Designing a nanobody against a Shinella DUF982 protein

An exposed isoleucine on a helix marks the binding site of this target, a DUF982 domain-containing protein from Shinella. Around it lie small and hydrophobic side chains, bordered by charged ones. All structures and binding effects here are predicted by computation, and none is measured.

Target sequence: MKRGQWSEPVTFETQRHGQYRTIASAEEAAGVLIGQWPREDGKALRKACKACLDALEGLGDAETARRAFLRAADEAKVYTCDRDEMPTVRPGED

Starting nanobody: QVQLVESGGGSVQAGGSLRLSCVASGDTSNIRLMGWFRQAPGKEREGVAALIINLGLPYYADSVKGRFTVSLDNAKNTVYLQMNSLKPEDTALYYCAAARRFSGLISSSNAVDYWGQGTQVTVSA

Backbone model:
Amino acid sequence: MKRGQWSEPVTFETQRHGQYRTIASAEEAAGVLIGQWPREDGKALRKACKACLDALEGLGDAETARRAFLRAADEAKVYTCDRDEMPTVRPGED
Amino acid sequence: QVQLVESGGGSVQAGGSLRLSCVASGDTSNIRLMGWFRQAPGKEREGVAALIINLGLPYYADSVKGRFTVSLDNAKNTVYLQMNSLKPEDTALYYCAAARRFSGLISSSNAVDYWGQGTQVTVSA
């Protein structure tokens, strides 16, 4: 099932320093925002959750959810590796 | 374990209102979402409304948007569904649902961790 699939993935640093995760869909993004986010609330967080849910129900497009996730990451000061499309995660890191 | 007990179902004429309640008990500390599904005769169970607990952020199916309101009383571990402007197509068995993590509560029943027994809503023309 490809609900909310993004054309380009997003890699971000998790709450464990130096640990990175890559997501490629609104469903994955919603899971991170709801369950594993460093902020409990925030304007960008709320908008990102809404955009992800809309994409999953066919009410919004997946790329809108991707952009909203990036804005939520900026709000929460979560590092993302999206500028030059090169991952910062080294091979073999868990 | 979490137990979900619904109440408030019944029969109304089209245009009427009903309010459903769902009380959650047991170990609710890990519940991230609570919401409502419904199943009409001959149809598959579908998501109606849900609430992201920590944000108080509601989400609705298109068919009920503007007519139904989901809300939470944290002190009582109770989620409500206010149903206004009811239509005959809203007739269904309504289920309270709870999930420990997001993986499709609104869009898929497969990710639901706990179900209530259901409460019948019947809307006559």

Numbering runs sequentially along each chain, with no antibody scheme. That isoleucine is the target's Ile34, and the starting nanobody reaches it with all three binding loops: Arg32 in CDR1, Ile52 in CDR2 and Phe102 in CDR3. Every mutation is in the binder, and each variant is made from, and compared with, the best design so far.

Problem. What follows from changing isoleucine 52 to valine and, in CDR3, isoleucine 106 to leucine?

Solution. The pair is predicted to be beneficial and is carried forward. Valine, a carbon smaller, still touches the target's Ile34 but gives up Leu53. Neither side chain at 106 holds a steady contact, so the contacts leave the gain unexplained.

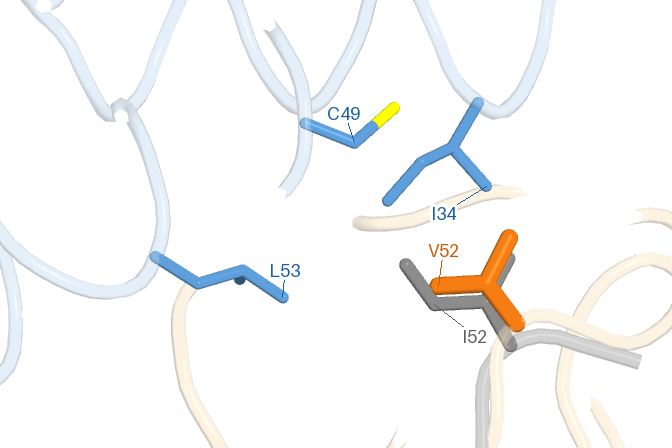
Isoleucine 52 to valine near target Ile34, Cys49 and Leu53, with the old side chain gray, the new one orange and target residues blue. Each close-up shows one of several predicted models, with close polar atoms joined by dashes; the text follows the consensus of the predictions, so the two can differ.

Problem. How does the design fare with asparagine 54 to arginine, alanine 99 to phenylalanine and phenylalanine 102 to leucine?

Solution. This variant outperforms in silico and becomes the best design so far. In CDR2, Asn54 hydrogen-bonds to the target backbone at Glu40; the longer arginine also reaches it at Leu33 and Ile34. Leu102 keeps target Ala30 and Leu53 but drops Gly31, Ile34 and Leu56, while position 99 makes no lasting contact. Binder Tyr59 gains target Lys50 and Asp54, and binder Leu55 and Leu57 leave Cys49. Arginine suits backbone oxygens well, but the credit cannot be divided.

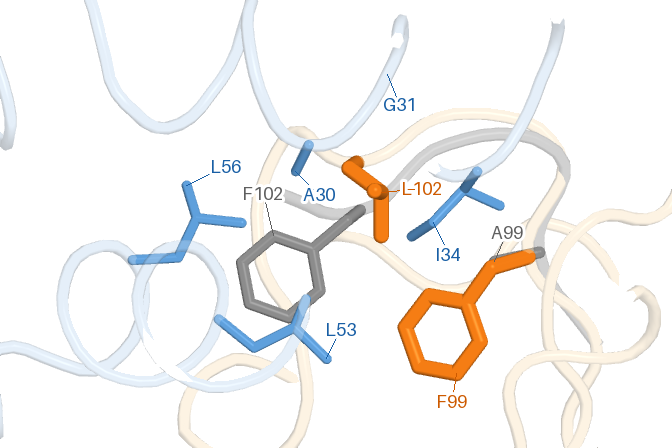
Phenylalanine 102 to leucine and alanine 99 to phenylalanine, the old binder overlaid on the new pose, with target Ala30, Ile34 and Leu53.

Problem. Suppose we change valine 52 to leucine and leucine 106 to lysine?

Solution. Together they are expected to hurt greatly, and no reliable complex emerges. In the best design so far, Val52 rests on target Ile34, and the backbone of Leu106 now hydrogen-bonds to target Glu57. Extra bulk at 52 or new charge at 106 could be responsible.

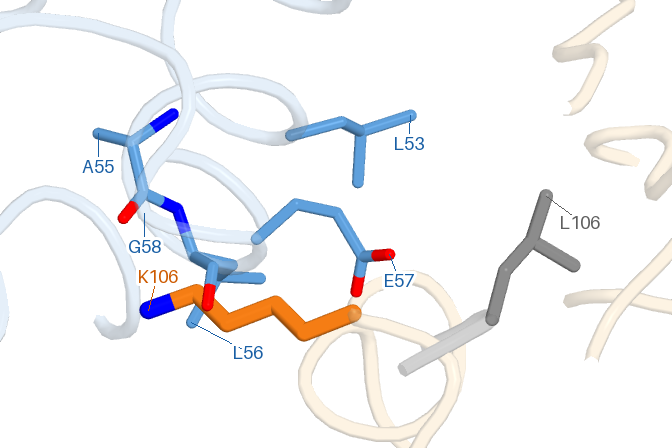
Leucine 106 to lysine, overlaid on the earlier pose, near target Leu53, Leu56 and Glu57.

Problem. What about going back, valine 52 to isoleucine and leucine 106 to isoleucine?

Solution. The reversal underperforms in silico. Ile52 adds target Cys49 to its contact with Ile34, and Ile106 adds packing against target Leu53 and Glu57, although binder Leu105 shifts from Leu53 to Leu56. Touching more of the target need not mean fitting it better. Val52 and Leu106 stay.

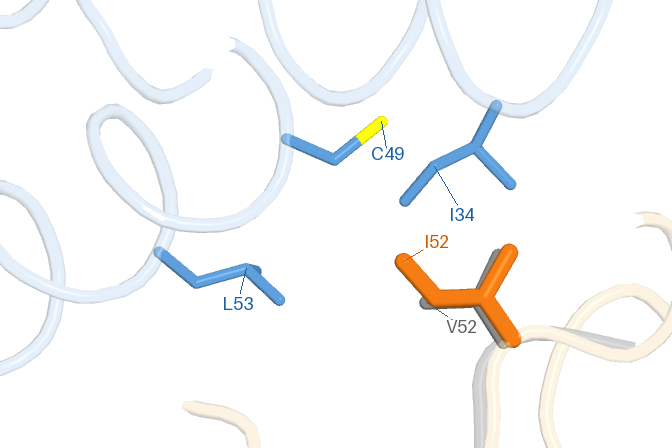
Valine 52 to isoleucine beside target Ile34, Cys49 and Leu53.

Problem. Take leucine 55 to alanine and leucine 57 to aspartate in CDR2, with leucine 105 to phenylalanine in CDR3: what happens?

Solution. The set is predicted to be strongly deleterious, leaving the binding mode uncertain. Leu55 ordinarily lies against target Asp41 and Leu45, Leu57 against Arg46, and Leu105 against Leu53 and Glu57. Stripping hydrophobic surface from CDR2 is a plausible cause.

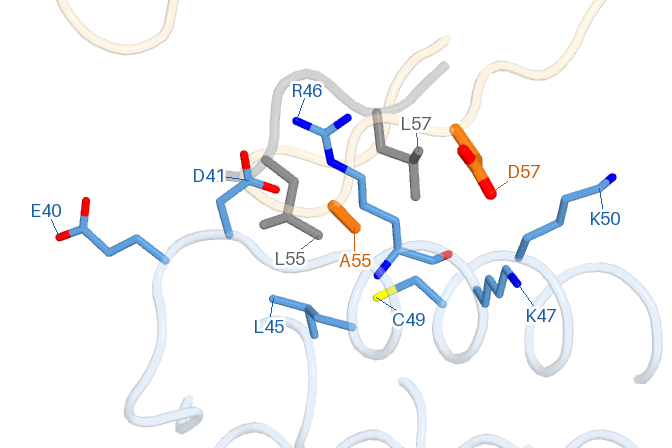
Leucine 55 to alanine and leucine 57 to aspartate near target Asp41, Leu45 and Arg46.

Problem. What is the effect of glycine 56 to alanine with serine 103 to asparagine?

Solution. It is predicted to be neutral, so neither is kept. Gly56 only grazes target Arg46, and alanine finds no steady partner. Serine and asparagine at 103 both just brush target Glu27. These positions seem peripheral.

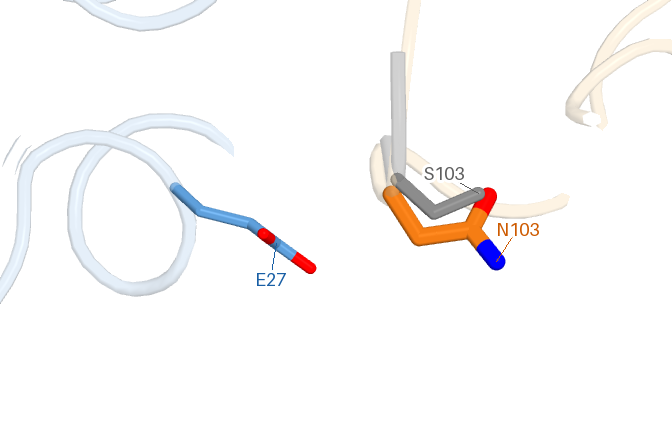
Serine 103 to asparagine next to target Glu27.

Problem. How does leucine 102 to tyrosine perform alone?

Solution. It underperforms badly in silico. The ring keeps target Ala30 and trades Leu53 for Ile34, while binder Leu105 loses target Glu57. A large ring tipped with a hydroxyl may sit awkwardly against this largely nonpolar patch.

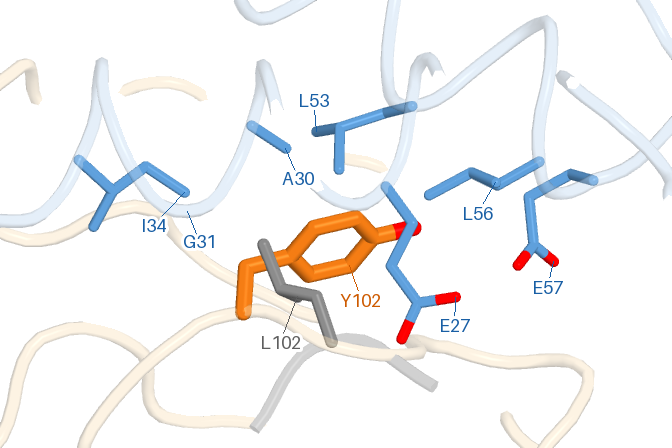
Leucine 102 to tyrosine among target Ala30, Gly31, Ile34 and Leu53.

Problem. And serine 107 to glutamine, further along CDR3?

Solution. No real change is predicted, and serine stays. Ser107 hydrogen-bonds to target Glu57 through both backbone and side chain. Glutamine keeps the backbone bond and replaces the other with packing, suggesting that the hydroxyl is dispensable.

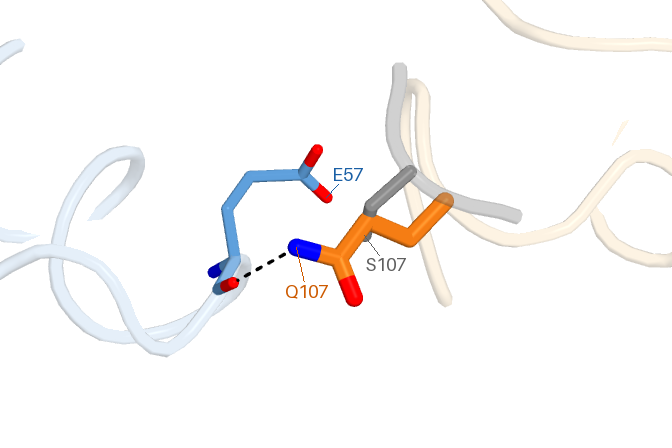
Serine 107 to glutamine beside target Glu57.

Problem. What comes of leucine 55 to histidine, leucine 105 to arginine and serine 107 to aspartate?

Solution. These are expected to hurt severely, and the binder cannot be placed with confidence. Polar groups replace the leucines that cover target Leu45 and Leu53, and an acid replaces a hydrogen-bond donor to target Glu57. Any of these could be costly.

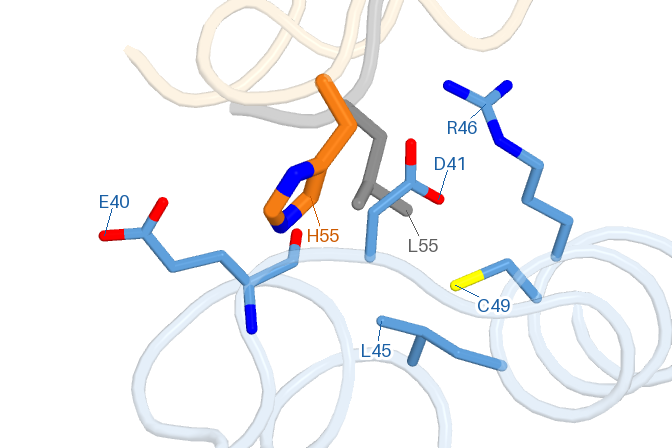
Leucine 55 to histidine, overlaid on the earlier pose, near target Asp41, Leu45 and Arg46.

Problem. Where do arginine 54 to leucine and leucine 102 to histidine lead?

Solution. The prediction is strongly deleterious, with no dependable pose. Leucine cannot supply arginine's hydrogen bonds to the target backbone at Leu33, Ile34 and Glu40, and histidine brings a polar ring to the spot facing target Ala30 and Leu53. Their separate costs are unknown.

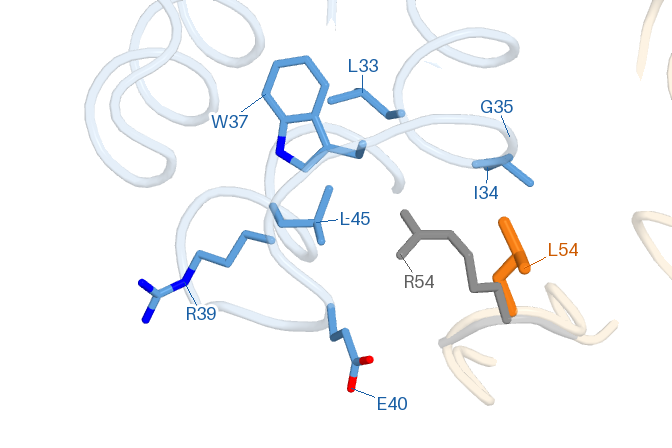
Arginine 54 to leucine, overlaid on the earlier pose, near target Leu33, Ile34 and Glu40.

Problem. What if leucine 102 to tyrosine is paired with leucine 106 to isoleucine?

Solution. The variant underperforms in silico by a wide margin. Tyr102 spreads across target Ala30, Gly31, Ile34, Leu53 and Leu56, while position 106 loses its backbone bond to target Glu57. Since tyrosine also fares poorly alone, it is the likelier cause, despite its broad footprint.

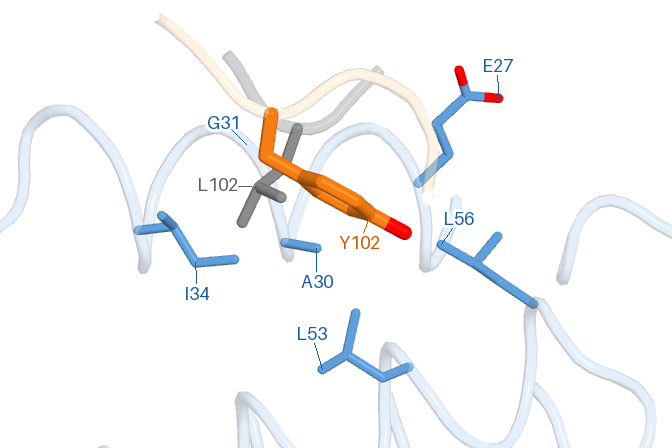
Leucine 102 to tyrosine, the old binder overlaid on the new pose, with target Ala30, Gly31, Ile34, Leu53 and Leu56.

Problem. How do tyrosine 59 to phenylalanine in CDR2 and leucine 105 to valine fare?

Solution. They are expected to hurt a great deal, and the modelled complex becomes unreliable. Tyr59 lies along target Lys50, Leu53, Asp54 and Glu57, hydrogen-bonding to Asp54. Phenylalanine lacks the hydroxyl for that bond, and valine may be too short to reach target Leu53 from position 105.

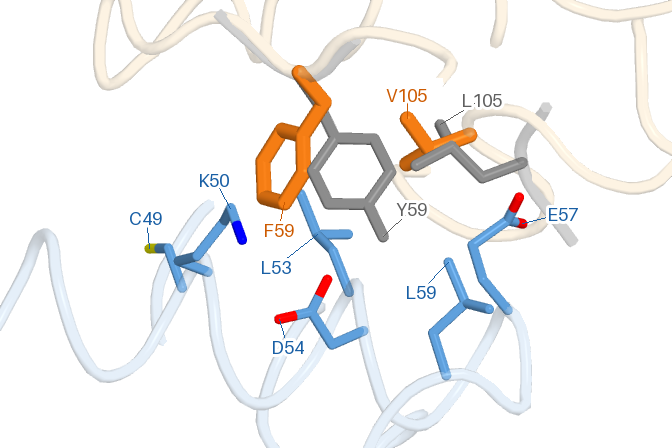
Tyrosine 59 to phenylalanine and leucine 105 to valine, overlaid on the earlier pose, near target Leu53, Asp54 and Glu57.

Problem. Consider valine 52 to leucine, leucine 55 to tyrosine and serine 103 to arginine: what is the result?

Solution. The combination is predicted to be highly deleterious. Leu52 adds target Leu53 and Arg103 leans on target Glu27, but Tyr55 moves to Arg46 and Cys49, abandoning target Asp41, Leu45 and the backbone bond to Arg46. Larger side chains may push CDR2 out of position.

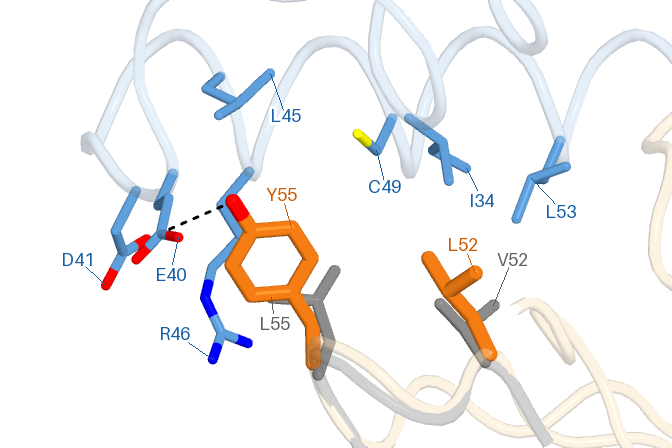
Leucine 55 to tyrosine and valine 52 to leucine, the old binder overlaid on the new pose, with target Ile34, Leu45, Arg46 and Cys49.

Problem. What do tyrosine 59 to isoleucine and leucine 102 to arginine do?

Solution. In silico they underperform sharply and yield no trustworthy arrangement. Isoleucine has neither tyrosine's flat ring nor its hydroxyl for target Asp54, and arginine brings charge to the nonpolar Ala30 and Leu53. Both changes may contribute.

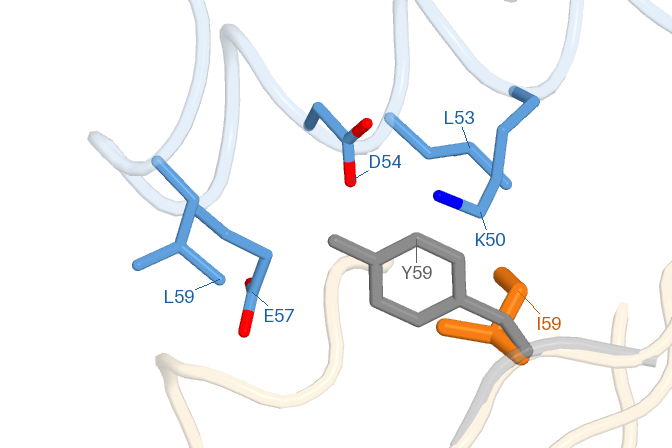
Tyrosine 59 to isoleucine, overlaid on the earlier pose, near target Lys50, Leu53, Asp54 and Glu57.

Problem. How about arginine 32 to threonine with leucine 105 to phenylalanine?

Solution. This pair is predicted to be neutral and is not adopted. Thr32 still touches target Ile34, and Phe105 still covers target Leu53 and Glu57. Phenylalanine's acceptability here suggests that its earlier poor showing owes more to the accompanying mutations at 55 and 57.

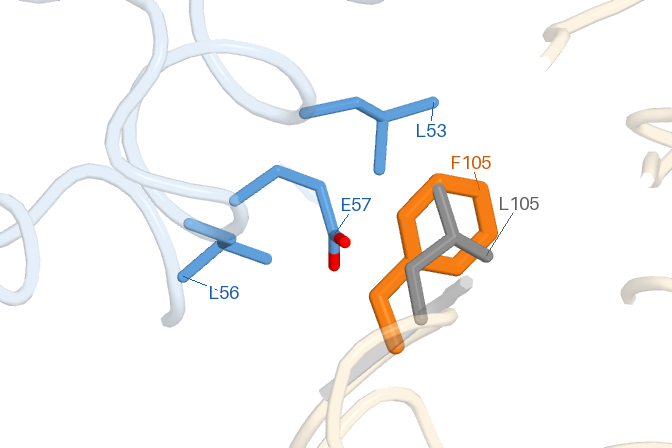
Leucine 105 to phenylalanine beside target Leu53, Leu56 and Glu57.

Problem. What results from leucine 55 to alanine with leucine 102 to histidine?

Solution. A large deleterious effect is predicted, and the pose is in doubt. Alanine probably falls short of target Asp41 and Leu45, while histidine is a more polar partner for target Ala30 and Leu53. Neither mutation is tested alone, so the blame stays unassigned.

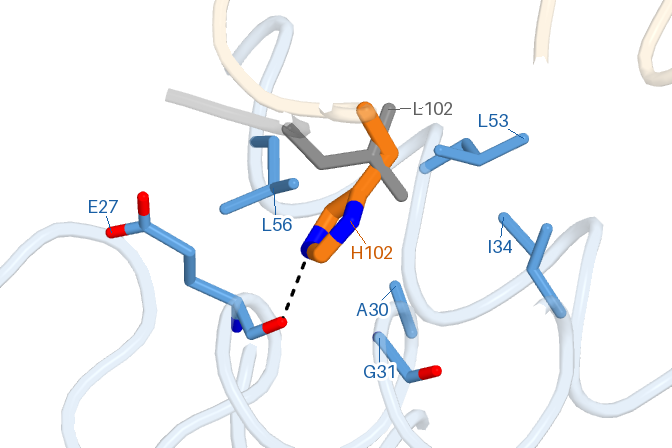
Leucine 102 to histidine near target Ala30, Ile34 and Leu53.

Problem. What does leucine 105 to aspartate do by itself?

Solution. It is expected to hurt considerably. Aspartate forms a salt bridge with target Arg3, but it gives up leucine's packing on Leu53 and Glu57 and puts a negative charge near that glutamate. The new ion pair apparently cannot repay the lost packing and the repulsion.

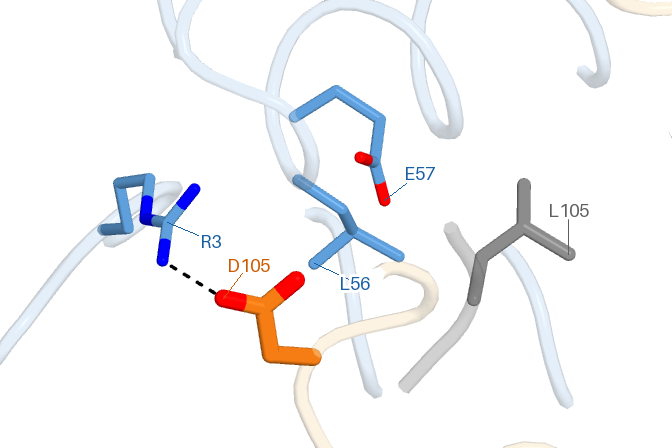
Leucine 105 to aspartate, the old binder overlaid on the new pose, with target Arg3, Leu56 and Glu57.

Problem. And leucine 102 to valine?

Solution. Valine outperforms in silico and is carried forward. It keeps target Ala30 and exchanges Leu53 for Ile34, while binder Leu55 gains packing on target Arg46. Tyrosine alone makes the same exchange with the opposite outcome, so compact, nonpolar shape probably matters more than which residues are touched.

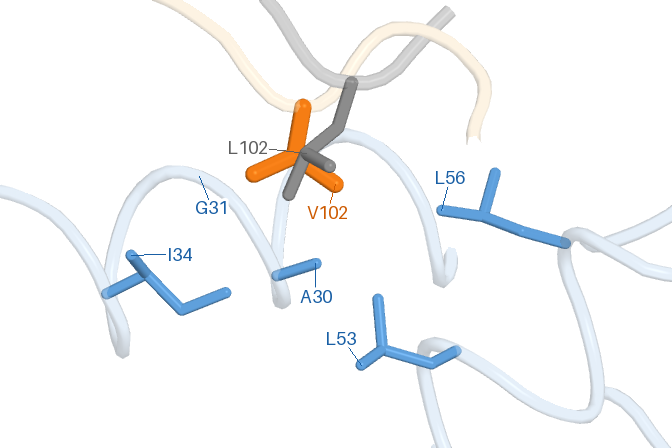
Leucine 102 to valine among target Ala30, Gly31, Ile34 and Leu53.

Problem. What happens with leucine 55 to isoleucine?

Solution. The swap is predicted to be neutral, and leucine stays. Isoleucine preserves the packing on target Asp41, Leu45 and Arg46, along with the backbone bond to Arg46. Either aliphatic side chain of this size seems to fit.

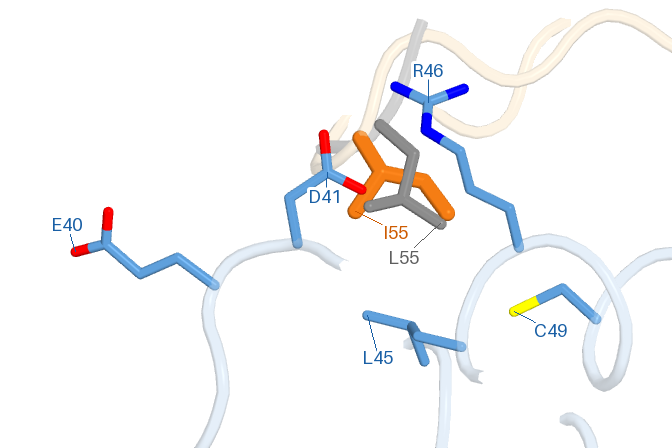
Leucine 55 to isoleucine near target Asp41, Leu45 and Arg46.

The best design overall carries isoleucine 52 to valine, asparagine 54 to arginine, alanine 99 to phenylalanine, phenylalanine 102 to valine and isoleucine 106 to leucine. It far outperforms the starting nanobody in silico, with a confidently modelled interface.

Final nanobody: QVQLVESGGGSVQAGGSLRLSCVASGDTSNIRLMGWFRQAPGKEREGVAALVIRLGLPYYADSVKGRFTVSLDNAKNTVYLQMNSLKPEDTALYYCAAFRRVSGLLSSSNAVDYWGQGTQVTVSA

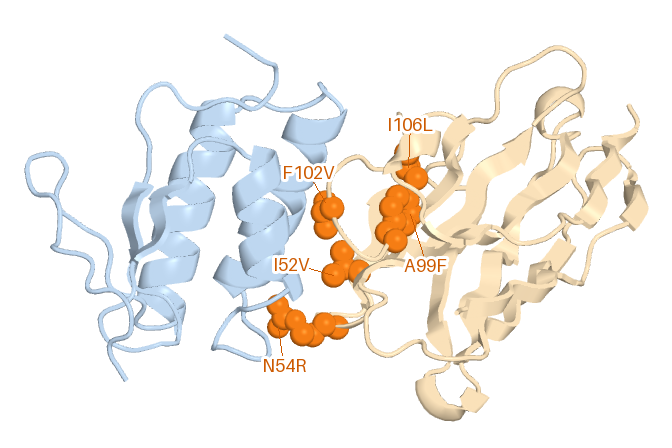
The whole final complex, target pale blue and binder pale orange, with side chains that differ from the start as orange spheres.

What, then, does this target want? Around its Ala30 and Ile34, the predictions favor compact hydrophobic side chains: valine at binder position 102 and, on evidence from paired mutations, at 52. They favor leucine or isoleucine at 55 against target Leu45, and leucine or phenylalanine at 105 over target Leu53.

The favored polar contacts are Arg54 to the target backbone at Leu33, Ile34, Arg39 and Glu40, Tyr59 to target Asp54, and the backbone of Leu106 and Ser107 to target Glu57, although Arg54 and Tyr59 are only ever changed alongside other residues. Binder positions 32, 56, 103 and 107 appear to allow some latitude.

The predictions argue against tyrosine at 102 and aspartate at 105 and, less directly, against polar or charged groups at 102 and shrinking or enlarging 55. On this surface they favor a close chemical fit over a larger footprint.